Fitting a helical minibinder to a mixed surface on an ARMT1-like protein

This site posed a problem of mixed chemistry: aromatic and aliphatic side chains lay right beside acids and lysines. Covering nonpolar surface is usually favorable, but covering a charge means stripping away its water. The target was the damage-control phosphatase ARMT1-like metal-binding domain-containing protein from Methanomethylovorans sp. PtaU1.Bin093, possibly just one domain of it.

Target sequence: MGFDASEDKFEAAFLKYFDQGLDVDDTPRMLGLLQDVVYIADNCGEILFDMVVFDVIKKLGGKITLVVRGGPILTDVTLEEVKEFEIDKKVDRVMTTGSNAVGVLVEEAPAELLKAMKDATLIISKGMANYETLSEHNFGPIAYMLLTKCECVAEDLGLEQGLSVAKLMNYP

The starting binder had 65 residues, forming two helices joined by a loop: MSKKDKKDKKKEELLEEVEEYRERLKEIFSETAKGNPDPDEIGAFVILFIFIERLIEELEKKVKK

In silico complex, binder last:
């Protein structure tokens, strides 16, 4: 416990969450909805995983619109990461939320984003901030992919804290 | 090249891509560990890891059909 445990700590935490699996798991239902995906990114630390999602969805025949923050906020993905990783060459479209707020402020969102979300076969919304701002609206089909790390979000979902969630909402 | 041979070659190429995605996922896992993410970040990575595995499985199923 007192030794150089940084890699061991990562592996232990990963295995803990991995052994739990998804406590809410609608991912099988998402697989039938991948034709036109609006993917709302979250933390830039996730970007390498996000890029694998894009590649496989496109290989499955789906289209990807990546949505990033309109300006710097915390460590969330912006156009800076899109440029750095050349993501615009790997997805069909890149859009922004139109602001540097946490989450998506719908009343400030660009009209093109709102239209893309309406036309999508699936919206993938990552993280609690996107849940908090989008769940007040009736966008769907939308899959919220998040860890319930805050009590308010957990209670709103009817879940305990610390759970791994992929929940499909507002679908026909 | 026969119809069977074309199908076998395409299947082999797609299965190689499936393995490349799995290897890429392992490499991302290794690189992510170097950043010393906190437990909440690790939870988010696991959700993505699981989702990616299911996407890869879906791709693999299409190859076998």
């Amino acid at each position: 416990m007192g030794f150089d445990a940084s890699e061991d700590k990562f592996e232990a935490a990963f295995l803990k969450y991995f052994d739990q699996g998804l406590d809410v798991d609608d991912t099988p239902r998402m697989l039938g909805l991948l034709q036109d995906v609006v993917y709302i990114a979250d933390n830039c630390g996730e970007i390498l995983f996000d890029m694998v999602v894009f590649d496989v969805i496109k290989k499955l025949g789906g289209k990807i619109t990546l949505v990033v923050r309109g300006g710097p906020i915390l460590t969330d993905v912006t156009l800076e990461e899109v440029k750095e990783f050349e993501i615009d060459k790997k997805v069909d479209r890149v859009m922004t939320t139109g602001s540097n707020a946490v989450g998506v402020l719908v009343e400030e969102a660009p009209a093109e984003l709102l239209k893309a979300m309406k036309d999508a076969t699936l919206i993938i919304s990552k993280g609690m901030a996107n849940y908090e701002t989008l769940s007040e609206h009736n966008f769907g089909p939308i899959a919220y992919m998040l860890l319930t790390k805050c009590e308010c979000v957990a209670e709103d979902l009817g879940l305990e804290q610390g759970l791994s969630v992929a929940k499909l909402m507002n679908y026909p | 090249m026969s119809k069977k041979d074309k199908k076998d070659k395409k299947k082999e190429e797609l299965l190689e891509e499936v393995e490349e995605y799995r290897e890429r996922l392992k490499e991302i896992f290794s690189e992510t560990a170097k950043g010393n993410p906190d437990p909440d970040e690790i939870g988010a990575f696991v959700i993505l890891f699981i989702f990616i595995e299911r996407l890869i499985e879906e791709l693999e199923k299409k190859v076998k059909k």

All structures and outcomes here came from a prediction model rather than measurement, and real binding may differ. Each step made one or more substitutions in the working design, meaning the best binder up to that point.

The first step was G43A, in the binder's second helix, and the variant was predicted to bind about as strongly as the starting design. Glycine had only grazed target Y17 and L147. The new methyl group rested against both, but this apparently counted for little, and glycine stayed.

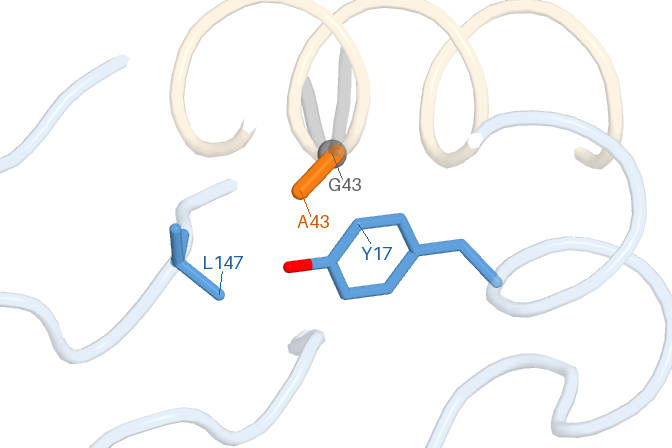
G43A beside target Y17 and L147, with the old side chain gray, the new one orange and target residues blue. The close-ups each come from a single predicted structure, whose polar contacts are dashed; the text counts only contacts that most of the models share.

Introducing G43D at the same position left the predicted affinity about unchanged. Aspartate lay against target L147 without finding a charged partner, and binder I42 slipped away from target A13 and F14. The position seemed to tolerate a small side chain without rewarding it.

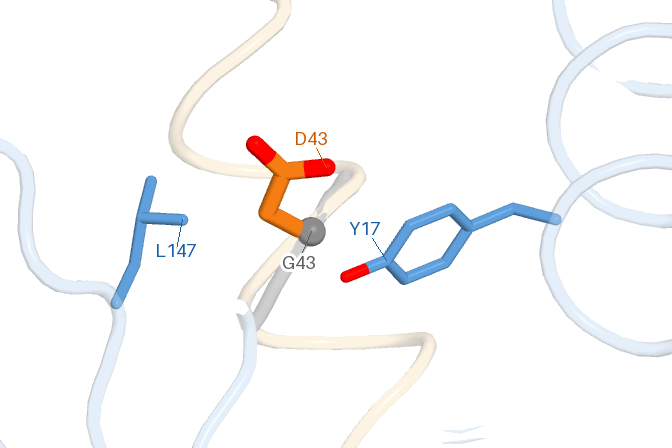
G43D with target Y17 and L147.

Next the binder was modified through I28M, T32Q and A44G, and its predicted affinity fell. In the first helix, methionine kept target L48 and F49 and added V52, while glutamine 32 lost threonine's contact with target F10. Position 44 hardly met the target either way, though glycine there may have loosened the second helix. The three effects could not be separated, and all three substitutions were dropped.

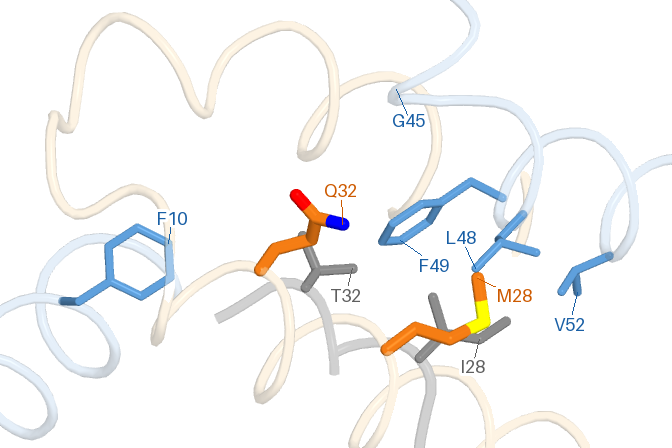
I28M and T32Q with target F10, G45, L48, F49 and V52.

The variant with A33G, P39I and I42A was predicted to bind less strongly than the working design. Glycine 33 gave up close contact with target F10, and alanine 42 no longer reached target F14, although isoleucine 39 found target K9. Thinner cover over the two aromatic rings was a plausible cost, but no single substitution could be blamed.

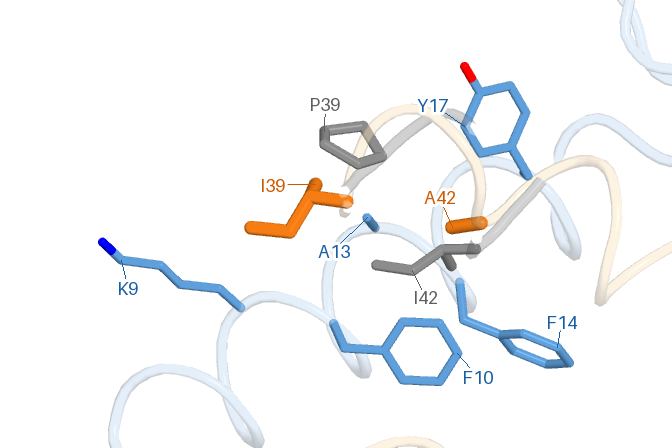
I42A and P39I with target K9, F10, A13, F14 and Y17.

Putting F45V into the second helix made little difference to the predicted affinity. The binder's ring had lain over target G45, E46 and F49, whereas valine touched target F14 and F49. A smaller hydrophobe seemed sufficient, but with no gain, phenylalanine remained.

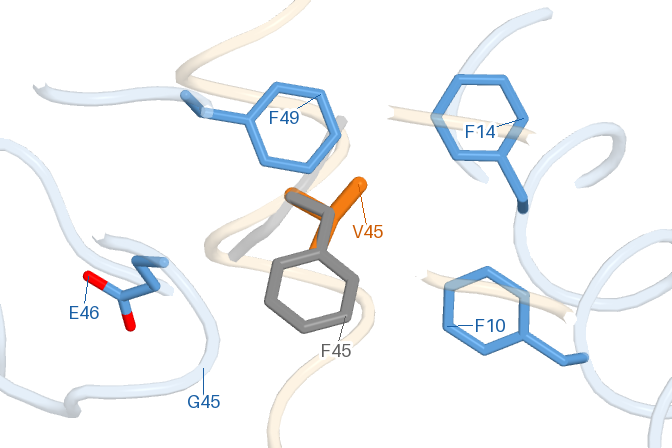
F45V among target F10, F14, G45, E46 and F49.

With I28T alone, the binder's computed affinity rose. Threonine, branched like isoleucine but smaller, kept target L48 and F49 and also met V52. Elsewhere, binder F29 settled against target F49, and binder E41 formed a salt bridge with target K149 as binder D40 moved off it. The smaller residue may have let the helices seat differently. This became the working design.

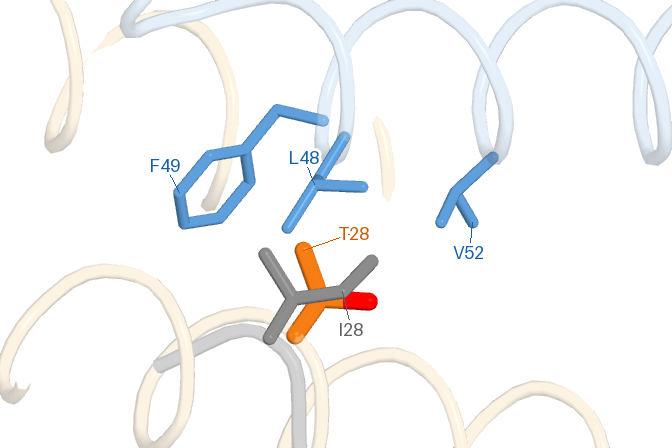
I28T against target L48, F49 and V52.

A variant combining F29Y, K34R and F45L appeared in the model to bind about as well as the new working design. Tyrosine 29 kept target F10 and F14 but lost E11 and F49, and leucine 45 kept target F10, E46 and F49 but lost F14 and G45. Position 34 still only brushed target E7. The remaining nonpolar cover was apparently enough, but nothing was carried forward.

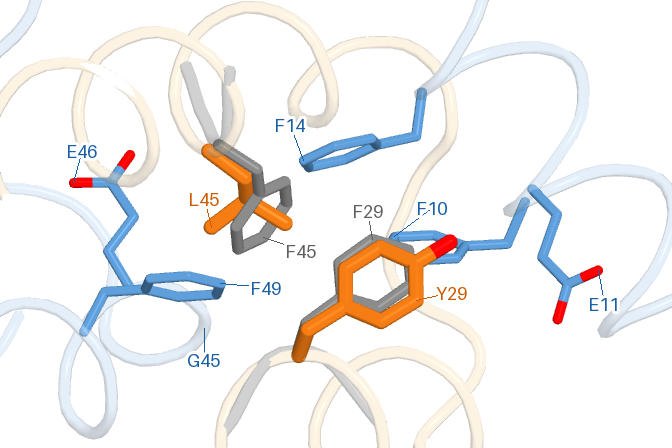
F45L and F29Y with target F10, E11, F14, G45, E46 and F49.

Introducing R24E into the first helix left the predicted affinity essentially where it was. Arginine had formed a salt bridge with target D55; glutamate placed a like charge near it while still touching target V52. Water may have screened both the attraction and the repulsion. Arginine stayed.

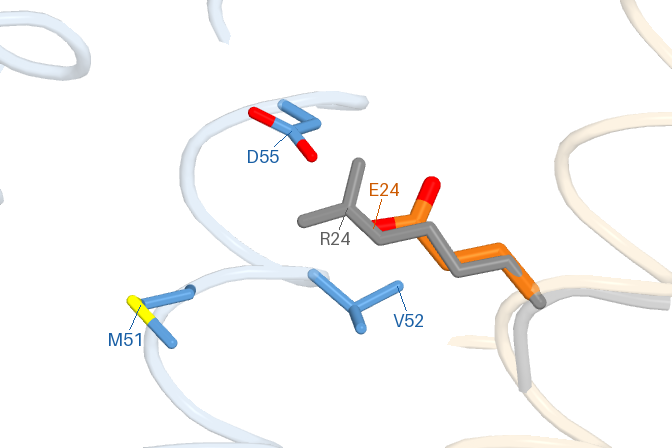
R24E near target M51, V52 and D55.

The next step brought in E17N, P37G and I47Q, and the predicted affinity fell sharply. Asparagine 17 lost the salt bridge to target K59, and glycine 37 in the loop largely let go of target F10. Isoleucine 47 had nestled among target L22, M145, L146 and S164. Glutamine stayed there, hydrogen bonding to target S164 and the backbone of L146 and V165. Those bonds may not have repaid the cost of burying an amide, though the lost ion pair and a floppier loop could also have contributed.

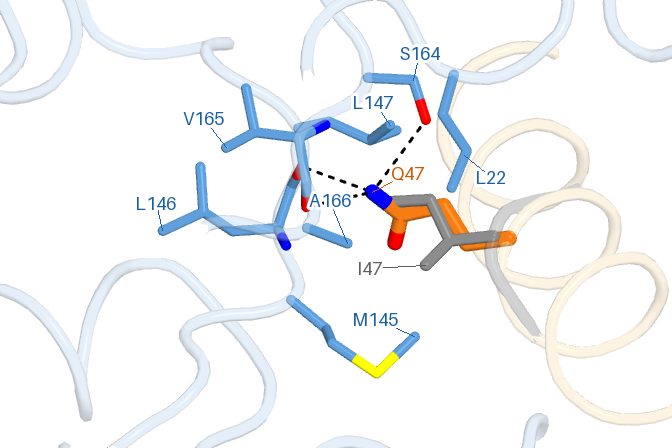
I47Q among target L22, M145, L146, L147, S164, V165 and A166.

The K34R variant, this time with no other change, was expected to bind about as strongly as the working design. Both lysine and arginine only skimmed target E7, so the swap preserved a positive charge that seemed to do little at the interface. Lysine was retained.

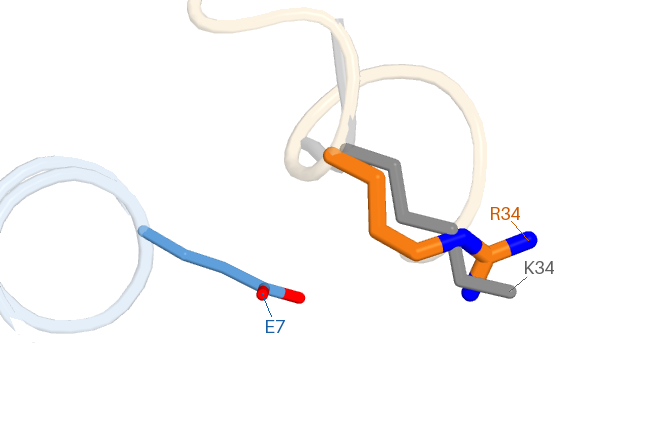
K34R near target E7.

Introducing I42A, L48T and E58F into the second helix increased the predicted affinity. Leucine 48 had pressed a nonpolar side chain against target E46. Threonine instead hydrogen bonded to target E46 and K126 while still touching target F49, a sensible match for that mixed patch. Phenylalanine 58 covered target L31 and L60, where glutamate had reached only L31. Alanine 42 kept target F10, A13, F14 and Y17, and the backbone of binder G43 gained a hydrogen bond to target S164, perhaps through a closer approach. The credit belonged to the set, especially as I42A had also been in a less favorable combination. All three joined I28T in the working design.

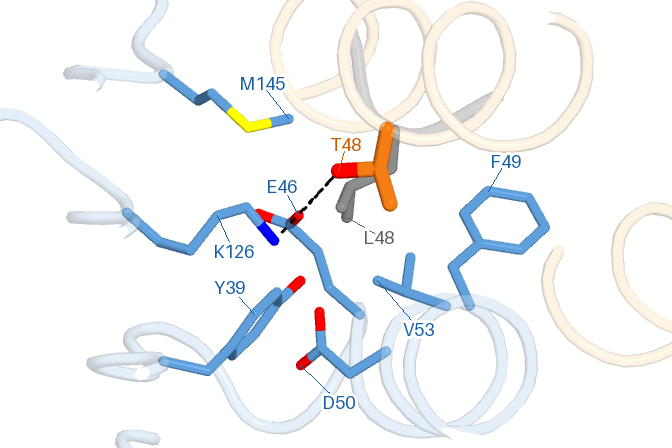
L48T with target Y39, E46, F49, D50, V53, K126 and M145.

When this updated binder was modified through R24E, its computed affinity held steady. Again the salt bridge to target D55 gave way to neighboring like charges, and the contact with target V52 survived. The repeat suggested that this ion pair mattered little, and R24E was not adopted.

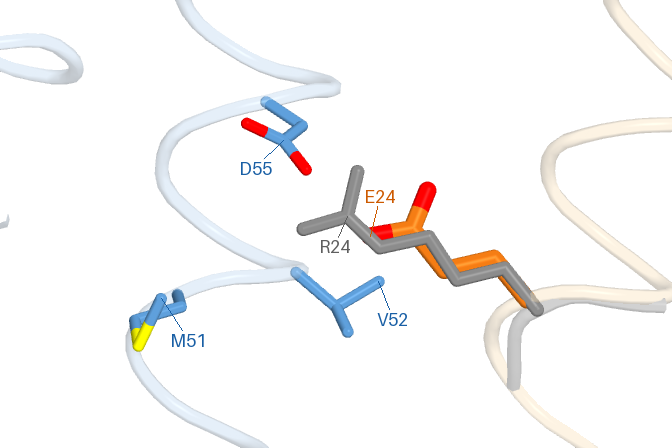
R24E in the updated binder, with target M51, V52 and D55.

The E41N variant was predicted to bind about as tightly as the working design. Near the start of the second helix, a hydrogen bond to target K149 replaced the salt bridge, so a neutral partner seemed adequate. Binder T48 also lost its hydrogen bond to target E46, as in the previous step, without evident cost. Glutamate stayed.

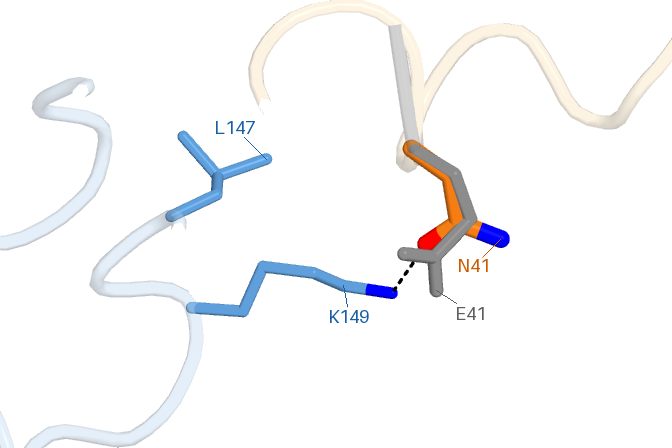
E41N with target L147 and K149.

Adding N36S, G43Y and F51I decreased the modelled affinity. Phenylalanine 51 had spanned target T27, M30, V53, I124 and M145; isoleucine reached only T27 and M145. Tyrosine 43 touched target Y17, L147 and K149, but the backbone hydrogen bond to target S164 disappeared. Serine 36 lost the loop's faint contact with target S6 and E7. An underfilled pocket and crowding at 43 were both plausible causes.

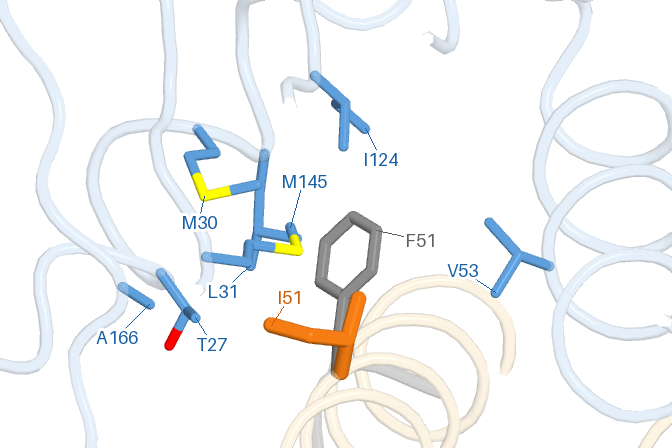
F51I among target T27, M30, L31, V53, I124, M145 and A166.

With F29Y as the only substitution, the binder's predicted affinity stayed about level. Tyrosine held on to target F14 and F49 but lost F10 and E11, while binder N36 gained hydrogen bonds to target D4 and the backbone of E7. The extra hydroxyl seemed tolerable but unhelpful, so phenylalanine remained.

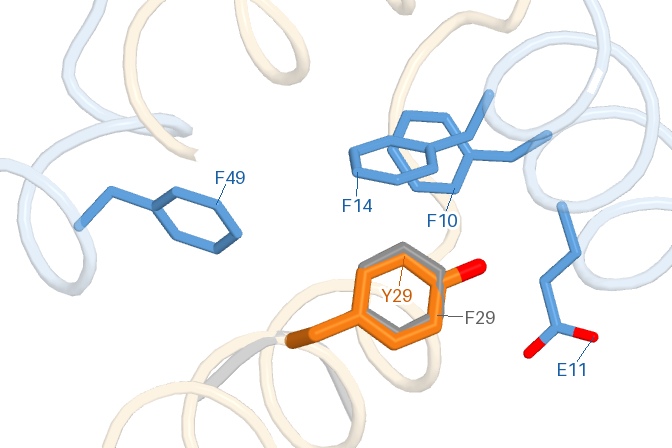
F29Y with target F10, E11, F14 and F49.

The variant carrying E31Q, I52Q and L55A was expected to bind more weakly than the working design. Glutamine 31 lost touch with target L48. Glutamine 52 hydrogen bonded to the backbone of target F49, V52 and V53, where isoleucine had offered nonpolar contact. Alanine 55 was too short to replace leucine against target V53, V56 and I57. Poorer cover of this greasy helix face was a likely explanation, though no substitution was tested alone.

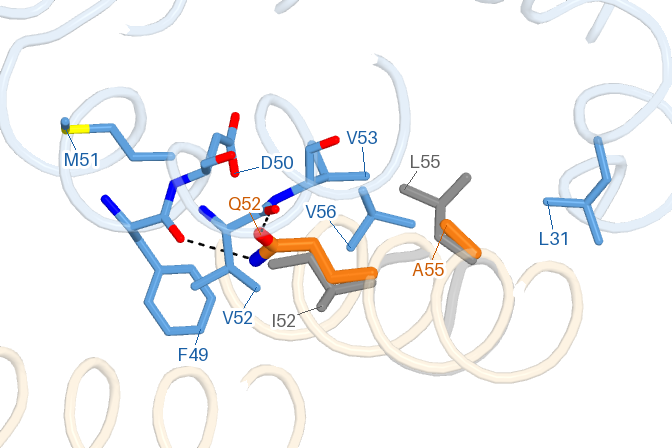
I52Q and L55A with target L31, F49, D50, M51, V52, V53 and V56.

Introducing L59F near the end of the second helix left the computed affinity much the same. The ring touched target K59 and L60 just as leucine had, so its extra bulk apparently found nothing new to cover. Leucine was kept.

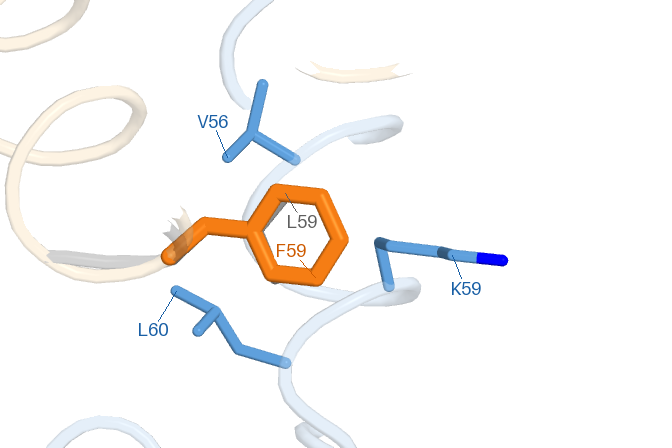
L59F near target V56, K59 and L60.

The binder was then modified through D38N, E41N and R54K, and its predicted affinity held steady. Lysine 54 reproduced arginine's salt bridge to target D25 and hydrogen bond to target T27. Asparagine 41 again hydrogen bonded to target K149, and position 38 stayed at the fringe of target F10. The polar pairings largely survived, and the working design stood.

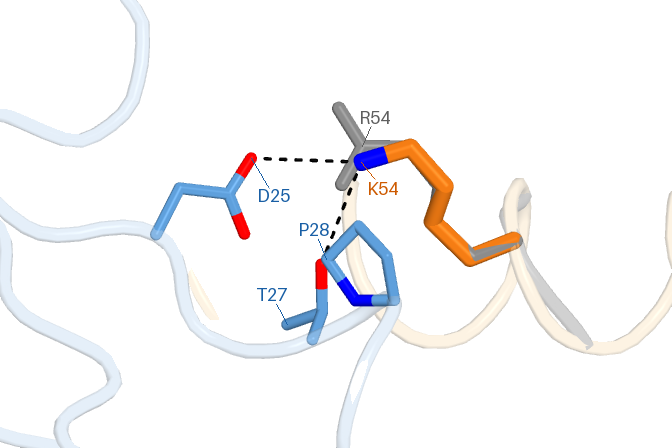
R54K with target D25, T27 and P28.

The variant with D38Q, F49L and E53R was predicted to bind far less strongly than the working design. The binder's F49 had sat among target F14, F18 and F49, and leucine no longer reached F18. Arginine 53 moved against that target ring instead, while glutamine 38 made no lasting contact. Binder T28 and F29 also lost target V52 and F49, respectively. Disruption of the aromatic cluster was a reasonable suspect, but the charge reversal at 53 could not be excluded.

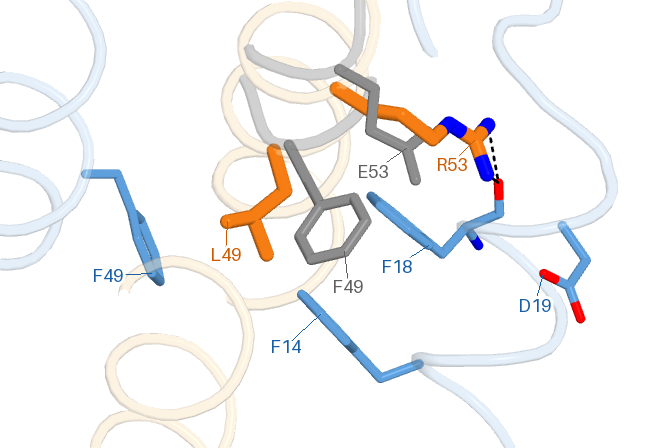
F49L and E53R with target F14, F18, D19 and F49.

The best design overall carried I28T, I42A, L48T and E58F. It was predicted to bind better than the starting design, and its interface was modelled with confidence.

Final sequence: MSKKDKKDKKKEELLEEVEEYRERLKETFSETAKGNPDPDEAGAFVITFIFIERLIEFLEKKVKK

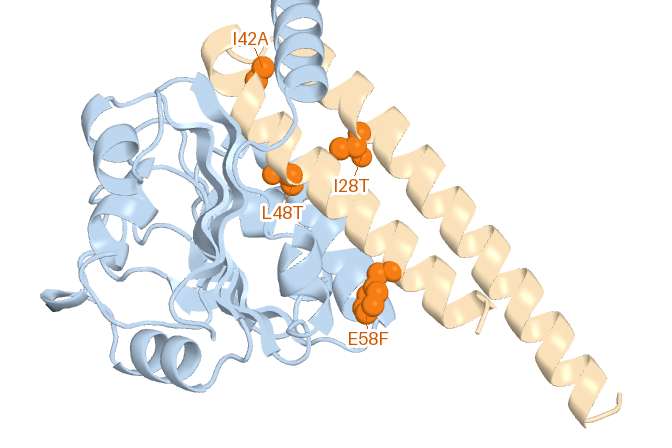
The final complex, with the target pale blue, the binder pale orange and side chains that differ from the start as orange spheres.

Taken together, the predictions favored a nonpolar core on the binder's second helix: F49 in the target's aromatic cluster, I47 against target L22 and M145, F51 reaching target M30 and I124, and I52 and L55 along the target helix bearing V53. Combinations that shrank these residues or made them polar fared worse, even with new hydrogen bonds, although none of these positions was tested alone. The same caveat applied to sets that put glycine at binder 33, 37 or 44, or tyrosine at 43.

Around that core, the model preferred threonine at binder 28, the only gain traced to a single substitution. As a set, it also favored alanine at 42, threonine at 48 facing target E46 and K126, and phenylalanine at 58 over target L31 and L60. Binder 29 accepted either aromatic residue tried, 45 and 59 accepted different hydrophobes, and 54 accepted either basic residue beside target D25, while the charges at 24 and 41 seemed dispensable. The predictions thus favored keeping the nonpolar pockets filled and offering polar groups where the target had charges to meet them.